# A nanobody against an I42 family protease inhibitor

The binder covers a largely β-stranded surface of an I42 family protease inhibitor from an unclassified Roseateles. In the starting design, the nanobody's CDR3 loop runs along one exposed strand, while CDR2 lies against the target's N-terminal strand. Structures and outcomes here come from computed predictions of the interface, and no affinity has been measured.

Target sequence: MRLKFEAGKPFELKLGSAPSTGYLWEPLTPPAGLRVSELAMEQVAAPSPGDGGQQVFQVLADKPGHYVLAFQYKRRWEREPIETRVIELDLY

Starting nanobody: QVQLQESGGGLVQPGGSLRLSCAASGLTVSTADVGWFRQAPGKEREFVAMISKNSDDTDYADSVKGRFTISRDNGKNTVYLQMDSLKPEDTAVYYCAADRIVSLDYYDPQYWDSWGQGTQVTVSS

Predicted structure:
């Protein structure tokens, strides 16, 4: 999956989760120059209701470039994820 | 308050074409992901197409690739779905959806913020 965003401005990404099962998305170590943090649900301007939950991550890169960001879906106490997602970011 | 209004549905013969419009208010379509979903009787709402706010990147369900084209007109604050080579299996209510936050699960209708009321497309065989 390839996404294009303006560098120097924070942007948000949403991932669907099932928090009642203990599974959550965790970002893998971001590449140099990319900062990733998870936002609390009340910080989302227009949260989407549904049967499952959503996790929102704020992303910022100060410089233009190509970045690879990965998330793994796992329980915190488990070593192996059940799913991994890889996102290519073209920041301009 | 975000409002989405679909138009352009109707009755068409197999092989025909229709263009659906999704006019937005309370939201600027160039700053949102906009998608089309459809729901046939007795079926779940399914993903059709989307155009991303992060440039004009597009994605399509496999069943419509090569036949449907999504586009955005920022001047009219409207997103279009051009549907060509229509088949009876395309018969459904078509819904426009929008979300200001990019979702990595955009195939799933439950993760979209705003919805239109739908427009009926009927392809008679």
């Amino acid at each position: 999956m390839r996404l294009k965003f303006e560098a120097g401005k924070p942007f948000e990404l949403k991932l669907g989760s099932a928090p009642s099962t203990g599974y959550l998305w965790e970002p893998l170590t971001p590449p140099a120059g990319l900062r990733v943090s998870e936002l609390a649900m009340e910080q989302v301007a227009a949260p989407s209701p549904g049967d499952g939950g959503q996790q929102v991550f704020q992303v910022l890169a100060d410089k233009p470039g190509h970045y690879v960001l990965a998330f793994q879906y796992k329980r915190r106490w488990e070593r192996e994820p059940i799913e991994t997602r890889v996102i290519e970011l073209d920041l301009y | 308050q975000v409002q989405l209004q679909e138009s352009g549905g109707g009755l068409v013969q197999p092989g025909g074409s229709l263009r659906l419009s999704c006019a937005a208010s309370g939201l600027t379509v160039s700053t949102a992901d906009v998608g089309w979903f459809r729901q046939a009787p007795g079926k779940e709402r399914e993903f059709v197409a989307m155009i991303s706010k992060n440039s004009d990147d597009t994605d399509y369900a496999d069943s419509v690739k090569g036949r449907f084209t999504i586009s955005r007109d920022n001047g009219k604050n409207t997103v279009y779905l051009q549907m060509d080579s229509l088949k009876p299996e395309d018969t459904a209510v078509y819904y426009c959806a929008a979300d200001r936050i990019v979702s990595l699960d955009y195939y799933d209708p439950q993760y979209w913020d705003s919805w239109g009321q739908g427009t009926q497309v009927t392809v008679s065989s």

Numbering is sequential along each chain, without an antibody scheme. Mutations are always in the binder, and three-letter names denote target residues unless marked as the binder's. Each trial modifies the reference, the best design so far, and its mutations are kept only if it is predicted to improve binding.

## Around Leu3 and Lys14

Trial 1 changes aspartate 33 to serine and valine 102 to glutamine. The aspartate has no steady contact, while the valine rests on Leu3, Phe5 and Leu13 and pairs its backbone with Lys14. The variant is predicted to be a stronger binder and becomes the reference. Glutamine keeps all but the Phe5 contact, and serine stays uninvolved, so the contacts do not explain the gain.

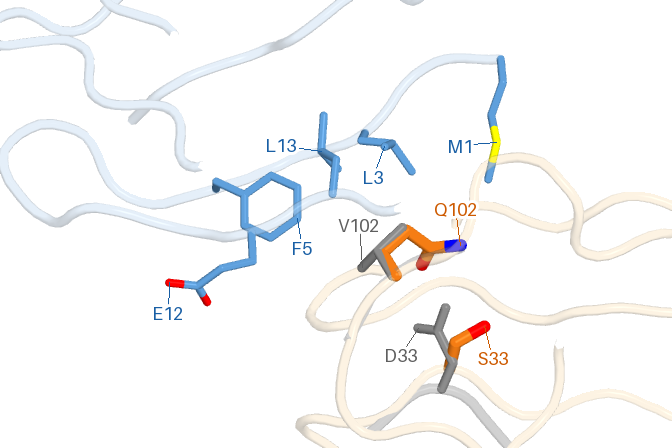
Valine 102 to glutamine and aspartate 33 to serine, with old side chains gray, new ones orange, and target residues including Leu3, Phe5 and Leu13 blue. Each close-up shows one of several predicted models, with close polar atoms joined by dashes; the discussion ignores those that don't recur across predictions.

Trial 2 changes serine 52 to threonine, aspartate 99 to lysine, isoleucine 101 to tryptophan and tyrosine 111 to threonine. The serine grazes Met1 and Leu3, the aspartate forms a salt bridge with Lys14, the isoleucine touches Glu12 and Lys14, and the tyrosine covers Gly16, Val44 and Gln54. This binder is predicted to underperform the reference badly. It cannot be placed reliably, perhaps because a positive charge now faces Lys14.

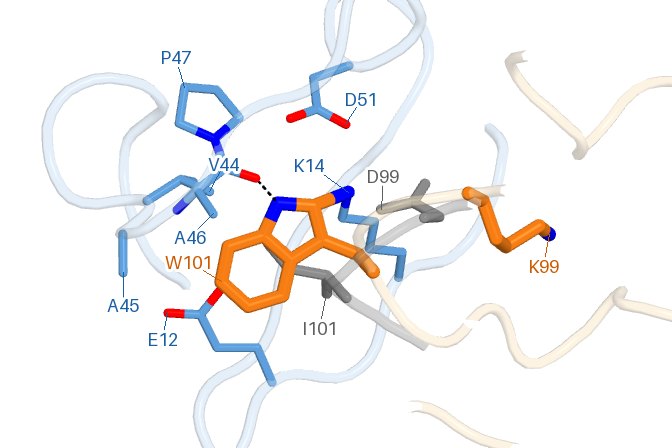
Isoleucine 101 to tryptophan and aspartate 99 to lysine, with Glu12, Lys14 and Val44.

Trial 3 changes serine 52 to valine, beside Leu3, and aspartate 113 to lysine, removing another salt bridge to Lys14. Predicted affinity shows no real departure from the reference. Valine settles on Leu3 and lysine pairs with Glu42, so one salt bridge may substitute for the other.

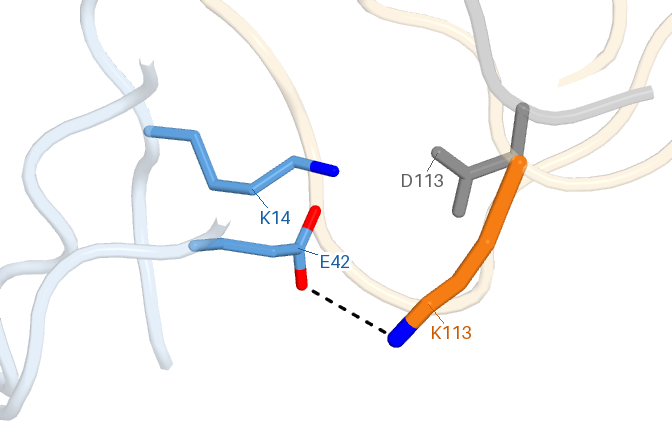
Aspartate 113 to lysine, with Lys14 and Glu42.

Trial 4 changes isoleucine 101 to histidine and serine 103 to proline, both of which replace residues lying against Lys14. The pair deserves attention because it sharply impairs predicted binding. Histidine adds Val56 and new hydrogen bonds appear elsewhere, but proline hardly reaches Lys14. Its rigid ring may distort the paired backbone.

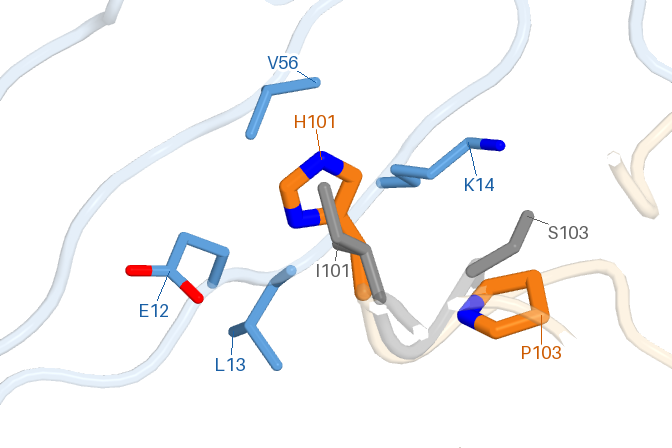
Isoleucine 101 to histidine and serine 103 to proline, with Glu12, Lys14 and Val56.

## Phe5, Gln54 and the strand between

Trial 5 changes lysine 53 to proline and tyrosine 111 to serine, at the contacts with Phe5 and with Gly16, Val44 and Gln54 respectively. With both in place, modelled binding is about the same. Proline still meets Phe5, while serine only brushes Lys14 and Gln54, suggesting that the aromatic ring is dispensable.

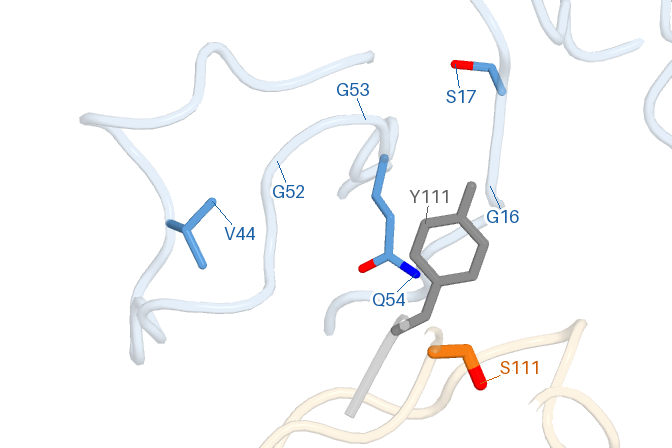
Tyrosine 111 to serine, with Gly16, Val44 and Gln54.

Trial 6 changes glutamine 102 to asparagine and leucine 104 to valine. Both original residues pair their backbones with Lys14. The glutamine also touches Leu3 and Leu13, while the leucine nestles among Leu15, Phe71 and Ile87, its backbone bonded to Arg85. The variant is predicted to be a far weaker binder. No dependable complex emerges, possibly because the shorter side chains fall short of their hydrophobic partners.

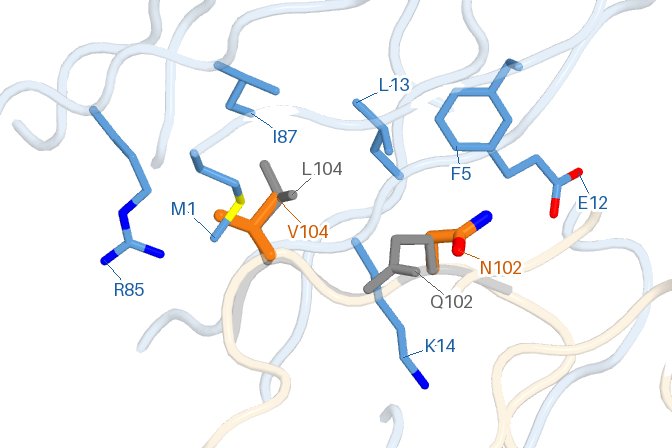
Leucine 104 to valine and glutamine 102 to asparagine, with Leu13, Lys14, Arg85 and Ile87.

Trial 7 changes lysine 53 to valine, aspartate 57 to leucine, aspartate 99 to glutamine and serine 103 to aspartate. The first touches Phe5, the second skims Arg2, Leu3 and Lys4, and the others engage Lys14. This binder falls far below the reference in the predictions. Its placement is uncertain; losing the salt bridge from position 99 is one possible cause.

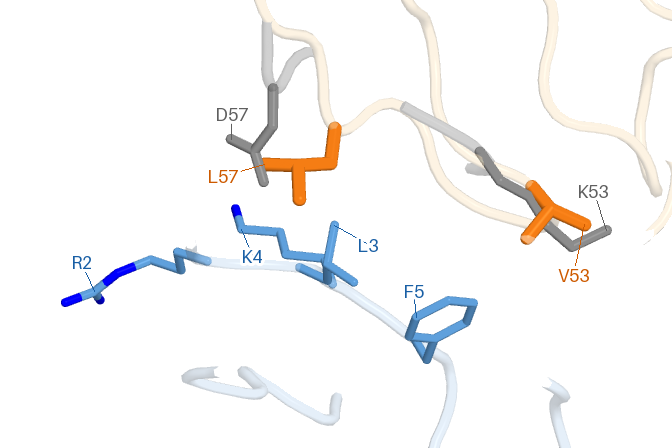
Aspartate 57 to leucine and lysine 53 to valine, with Arg2, Leu3, Lys4 and Phe5.

Trial 8 changes glutamine 102 to isoleucine, over Leu3 and Leu13, and tyrosine 111 to tryptophan, over Gly16, Val44 and Gln54. Predicted affinity declines. Isoleucine loses Leu13 and tryptophan trades Val44 for Gly53, so extra hydrophobicity apparently brings no better fit.

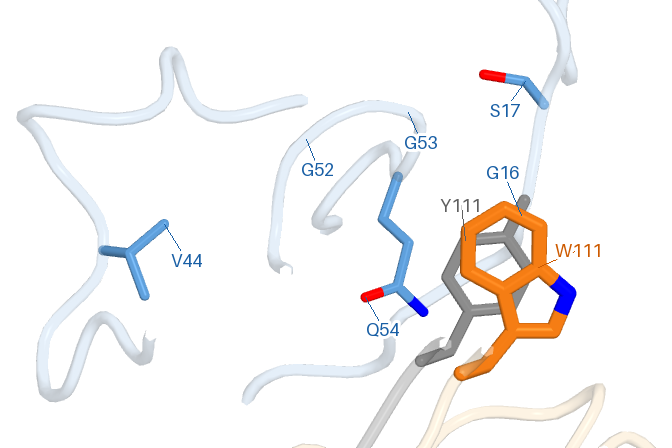
Tyrosine 111 to tryptophan, with Gly16, Val44, Gly53 and Gln54.

Trial 9 changes isoleucine 101 to leucine and serine 103 to tyrosine. Both original residues touch Lys14, and the isoleucine also meets Glu12. The combination is notable for greatly weakening predicted binding. The model finds no trustworthy arrangement. Tyrosine may crowd Lys14, or leucine may support an extended backbone less well than β-branched isoleucine.

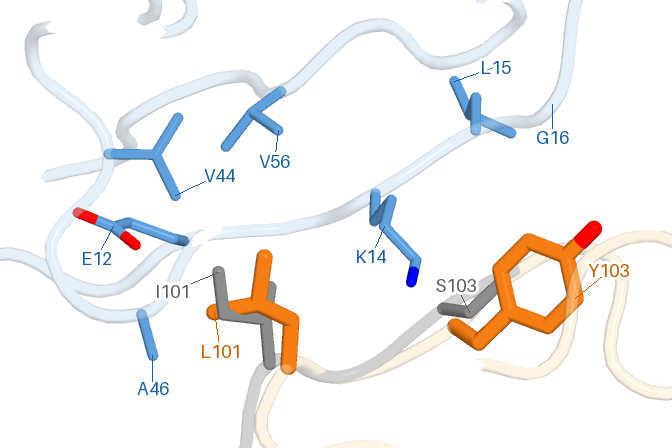
Isoleucine 101 to leucine and serine 103 to tyrosine, with Glu12, Lys14 and Val56.

Trial 10 changes serine 33 to aspartate, lysine 53 to arginine, tyrosine 107 to arginine and tyrosine 111 to phenylalanine. Only positions 53 and 111 have steady contacts, at Phe5 and around Gln54. With these mutations, the binder is expected to bind less well. Arginine 53 scarcely meets Phe5 and phenylalanine loses Val44, either of which could contribute.

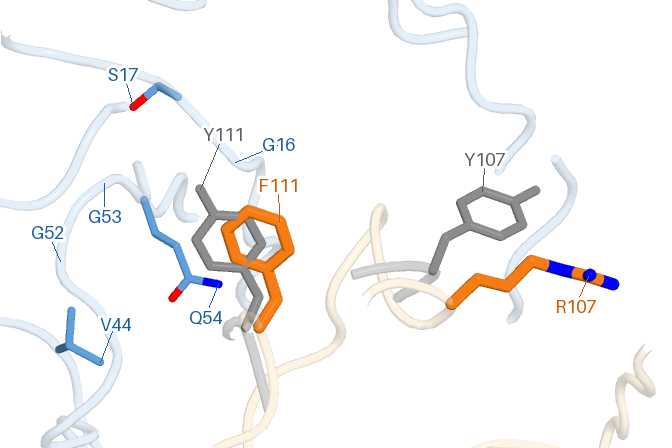
Tyrosine 111 to phenylalanine and tyrosine 107 to arginine, with Gly16, Val44 and Gln54.

## Arg85 and the hydrophobic patch near Met1

Trial 11 changes serine 55 to asparagine, aspartate 99 to tyrosine, aspartate 105 to proline and aspartate 113 to lysine. The serine touches Lys4, and aspartates 99 and 113 pair with Lys14. Aspartate 105 forms a salt bridge with Arg85 and a hydrogen bond to the Gly16 backbone. The variant is predicted to be a much weaker binder. It has no reliable docked position, plausibly because these basic residues lose their acidic partners.

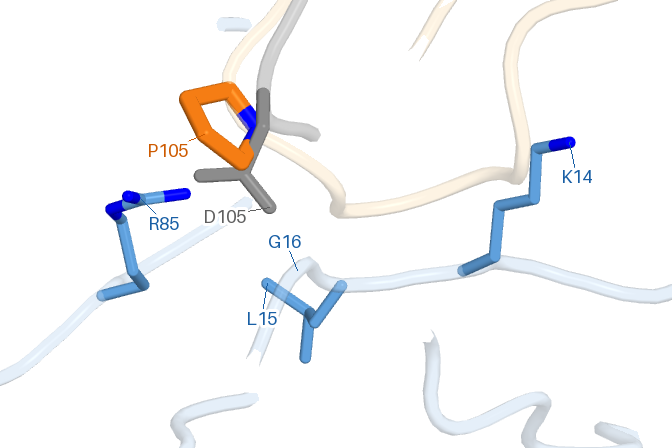
Aspartate 105 to proline, laid onto the earlier design's pose, with Lys14, Gly16 and Arg85.

Trial 12 changes glutamine 102 to aspartate, at Leu3 and Leu13, and tyrosine 106 to phenylalanine, at Met1. This binder is computed to perform far worse than the reference. Phenylalanine retains Met1, while aspartate keeps the backbone pairing but exchanges both leucines for Phe5. Placing a charge on this nonpolar surface is probably costly.

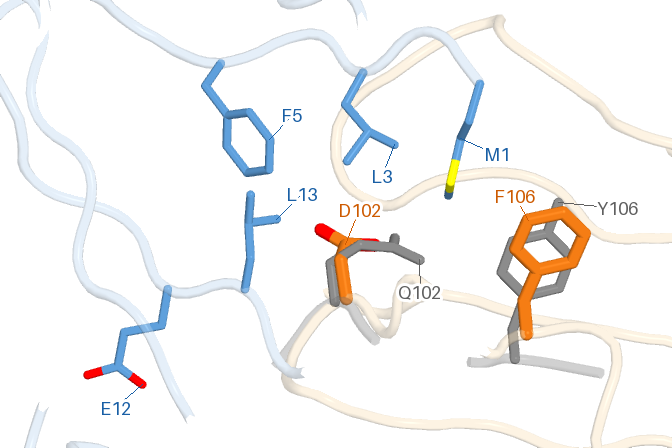
Glutamine 102 to aspartate and tyrosine 106 to phenylalanine, with Met1, Leu3, Phe5 and Leu13.

Trial 13 changes serine 103 to glycine, against Lys14, and leucine 104 to phenylalanine, among Leu15, Phe71 and Ile87. Predicted affinity drops steeply. The binding mode is unresolved; glycine may loosen the strand, or phenylalanine may overfill the patch.

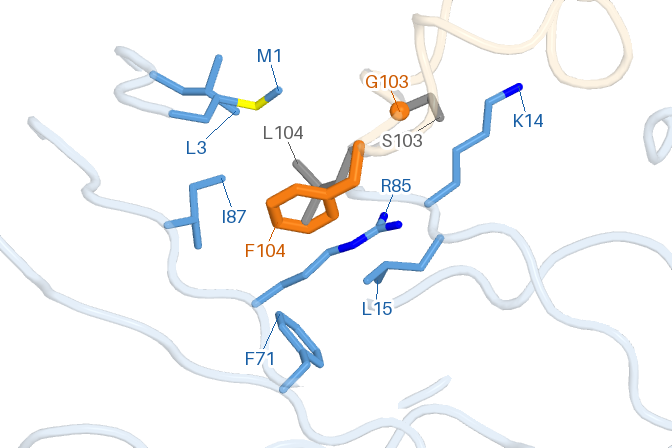
Leucine 104 to phenylalanine and serine 103 to glycine, with Lys14, Leu15, Phe71 and Ile87.

## The flanks at Phe5 and Glu42

Trial 14 changes lysine 53 to proline, at Phe5, and aspartate 113 to lysine, at the salt bridge with Lys14. The pair merits a look because it improves predicted binding, and it becomes the reference. Proline keeps Phe5, and the binder's Asn54 gains contact with Lys4, including a hydrogen bond to its backbone. Lysine just grazes Glu42, which the binder's like-charged Asp99 now approaches. Proline may steady CDR2, though each mutation appeared earlier in a neutral combination.

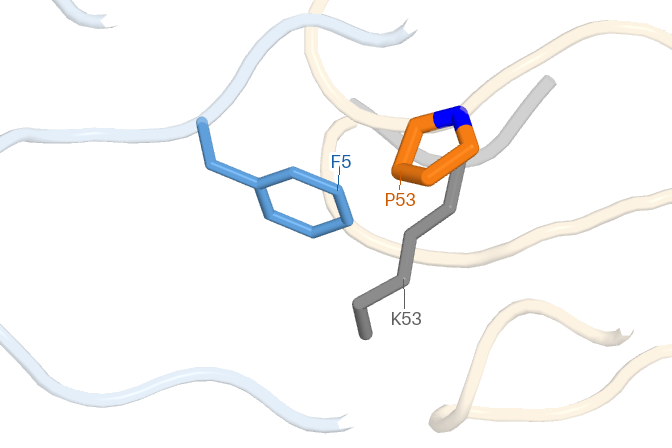
Lysine 53 to proline, with Phe5.

Trial 15 changes valine 34 to threonine, serine 52 to valine, tyrosine 107 to arginine and tyrosine 111 to serine. Positions 34 and 107 lack steady contacts, serine 52 skims Arg2 and Leu3, and tyrosine 111 covers Gly16, Val44 and Gln54. With all four, the binder is expected to bind better, and it becomes the reference. Valine 52 rests on Leu3, and the backbone of serine 111 bonds to Lys14, replacing a bond to Gln54. Both may help, but neither mutation is tested alone.

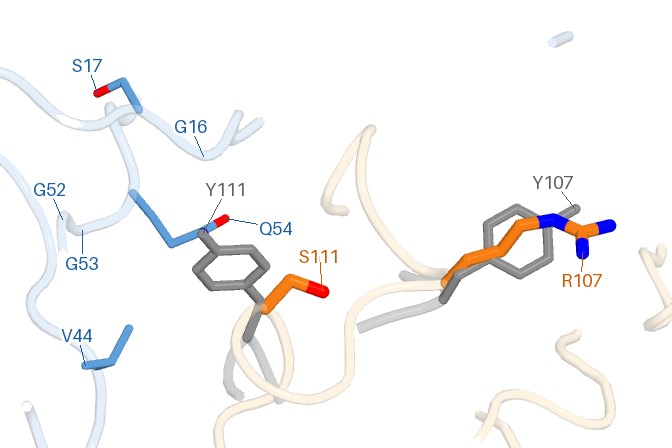
Tyrosine 111 to serine and tyrosine 107 to arginine, with Gly16, Val44 and Gln54.

## Along the strand from Glu12 to Leu15

Trial 16 changes isoleucine 101 to glutamine, along Glu12, Leu13 and Lys14, and leucine 104 to isoleucine, among Met1, Leu15, Phe71 and Ile87. The variant is predicted to be a far weaker binder. Glutamine bonds to Glu12 but loses Leu13. Isoleucine loses Phe71 and the backbone bond to Arg85, and the binder's Pro53 leaves Phe5. The new polar bonding apparently cannot compensate for poorer packing.

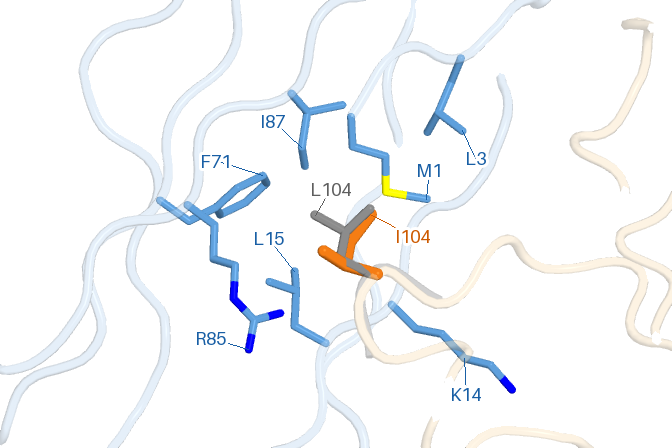
Leucine 104 to isoleucine, with Leu15, Phe71, Arg85 and Ile87.

Trial 17 changes proline 53 to arginine, at Phe5, and glutamine 102 to valine, at Met1, Leu3 and Leu13. This binder is predicted to underperform the reference. Arginine keeps Phe5, but valine misses Met1. Shorter reach or a more flexible CDR2 could be responsible.

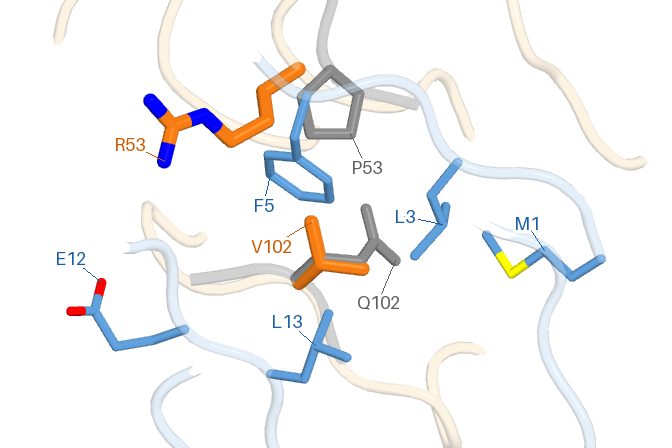
Glutamine 102 to valine and proline 53 to arginine, with Met1, Leu3, Phe5 and Leu13.

Trial 18 changes valine 52 to isoleucine, proline 53 to arginine, serine 103 to arginine and leucine 104 to isoleucine. The original residues touch Leu3, Phe5, Lys14 and the Leu15 patch respectively. Predicted affinity falls sharply. Arginine 103 bonds to Gln54 but sits near Lys14, probably repelling it. Position 104 again loses its backbone bond to Arg85, position 53 leaves Phe5, and the binder's Asn54 and Ser55 release Lys4.

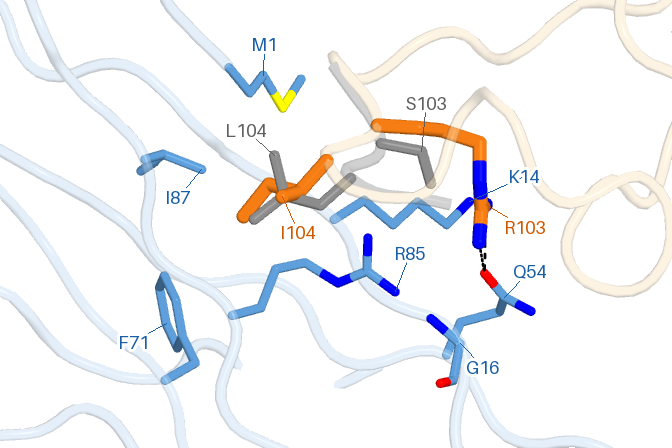
Leucine 104 to isoleucine and serine 103 to arginine, with Lys14, Gln54, Phe71 and Arg85.

## What the predictions favor

The best design comes from trial 15 and also carries the mutations of trials 1 and 14. It is predicted to bind far better than the start, with a confidently modelled interface.

Final nanobody: QVQLQESGGGLVQPGGSLRLSCAASGLTVSTASTGWFRQAPGKEREFVAMIVPNSDDTDYADSVKGRFTISRDNGKNTVYLQMDSLKPEDTAVYYCAADRIQSLDYRDPQSWKSWGQGTQVTVSS

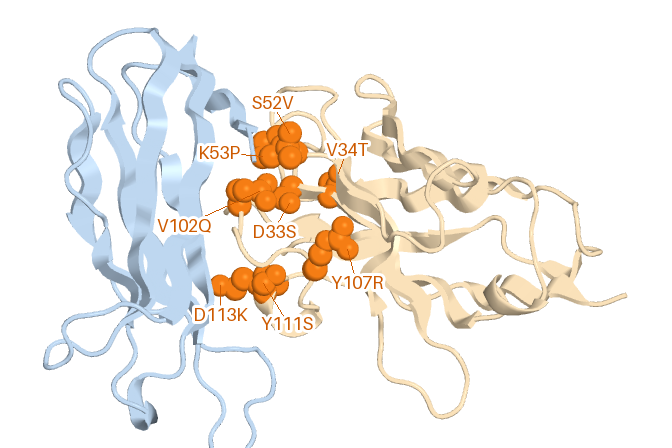
The final complex, with the target pale blue, the binder pale orange, and side chains that differ from the start as orange spheres.

The predictions favor a CDR3 whose backbone pairs with Lys14 at positions 102 and 104. They favor leucine at 104 for the patch of Met1, Leu15, Phe71 and Ile87, isoleucine at 101 along the strand, a small serine at 103, and aspartates at 99 and 105 facing Lys14 and Arg85. Every variant altering one of these five residues fares far worse in the models, although always alongside other mutations.

At binder position 102, the favored side chain is glutamine, long and uncharged, reaching Met1, Leu3 and Leu13. In CDR2, the preferred combination is valine 52 on Leu3 and proline 53 on Phe5, with asparagine 54 and serine 55 at Lys4. Position 111 needs no aromatic ring, and 113 tolerates lysine. The predictions discourage positive charge at 99 or 103, acid at 102, proline, glycine or bulk at 103, and even conservative replacements at 101 and 104.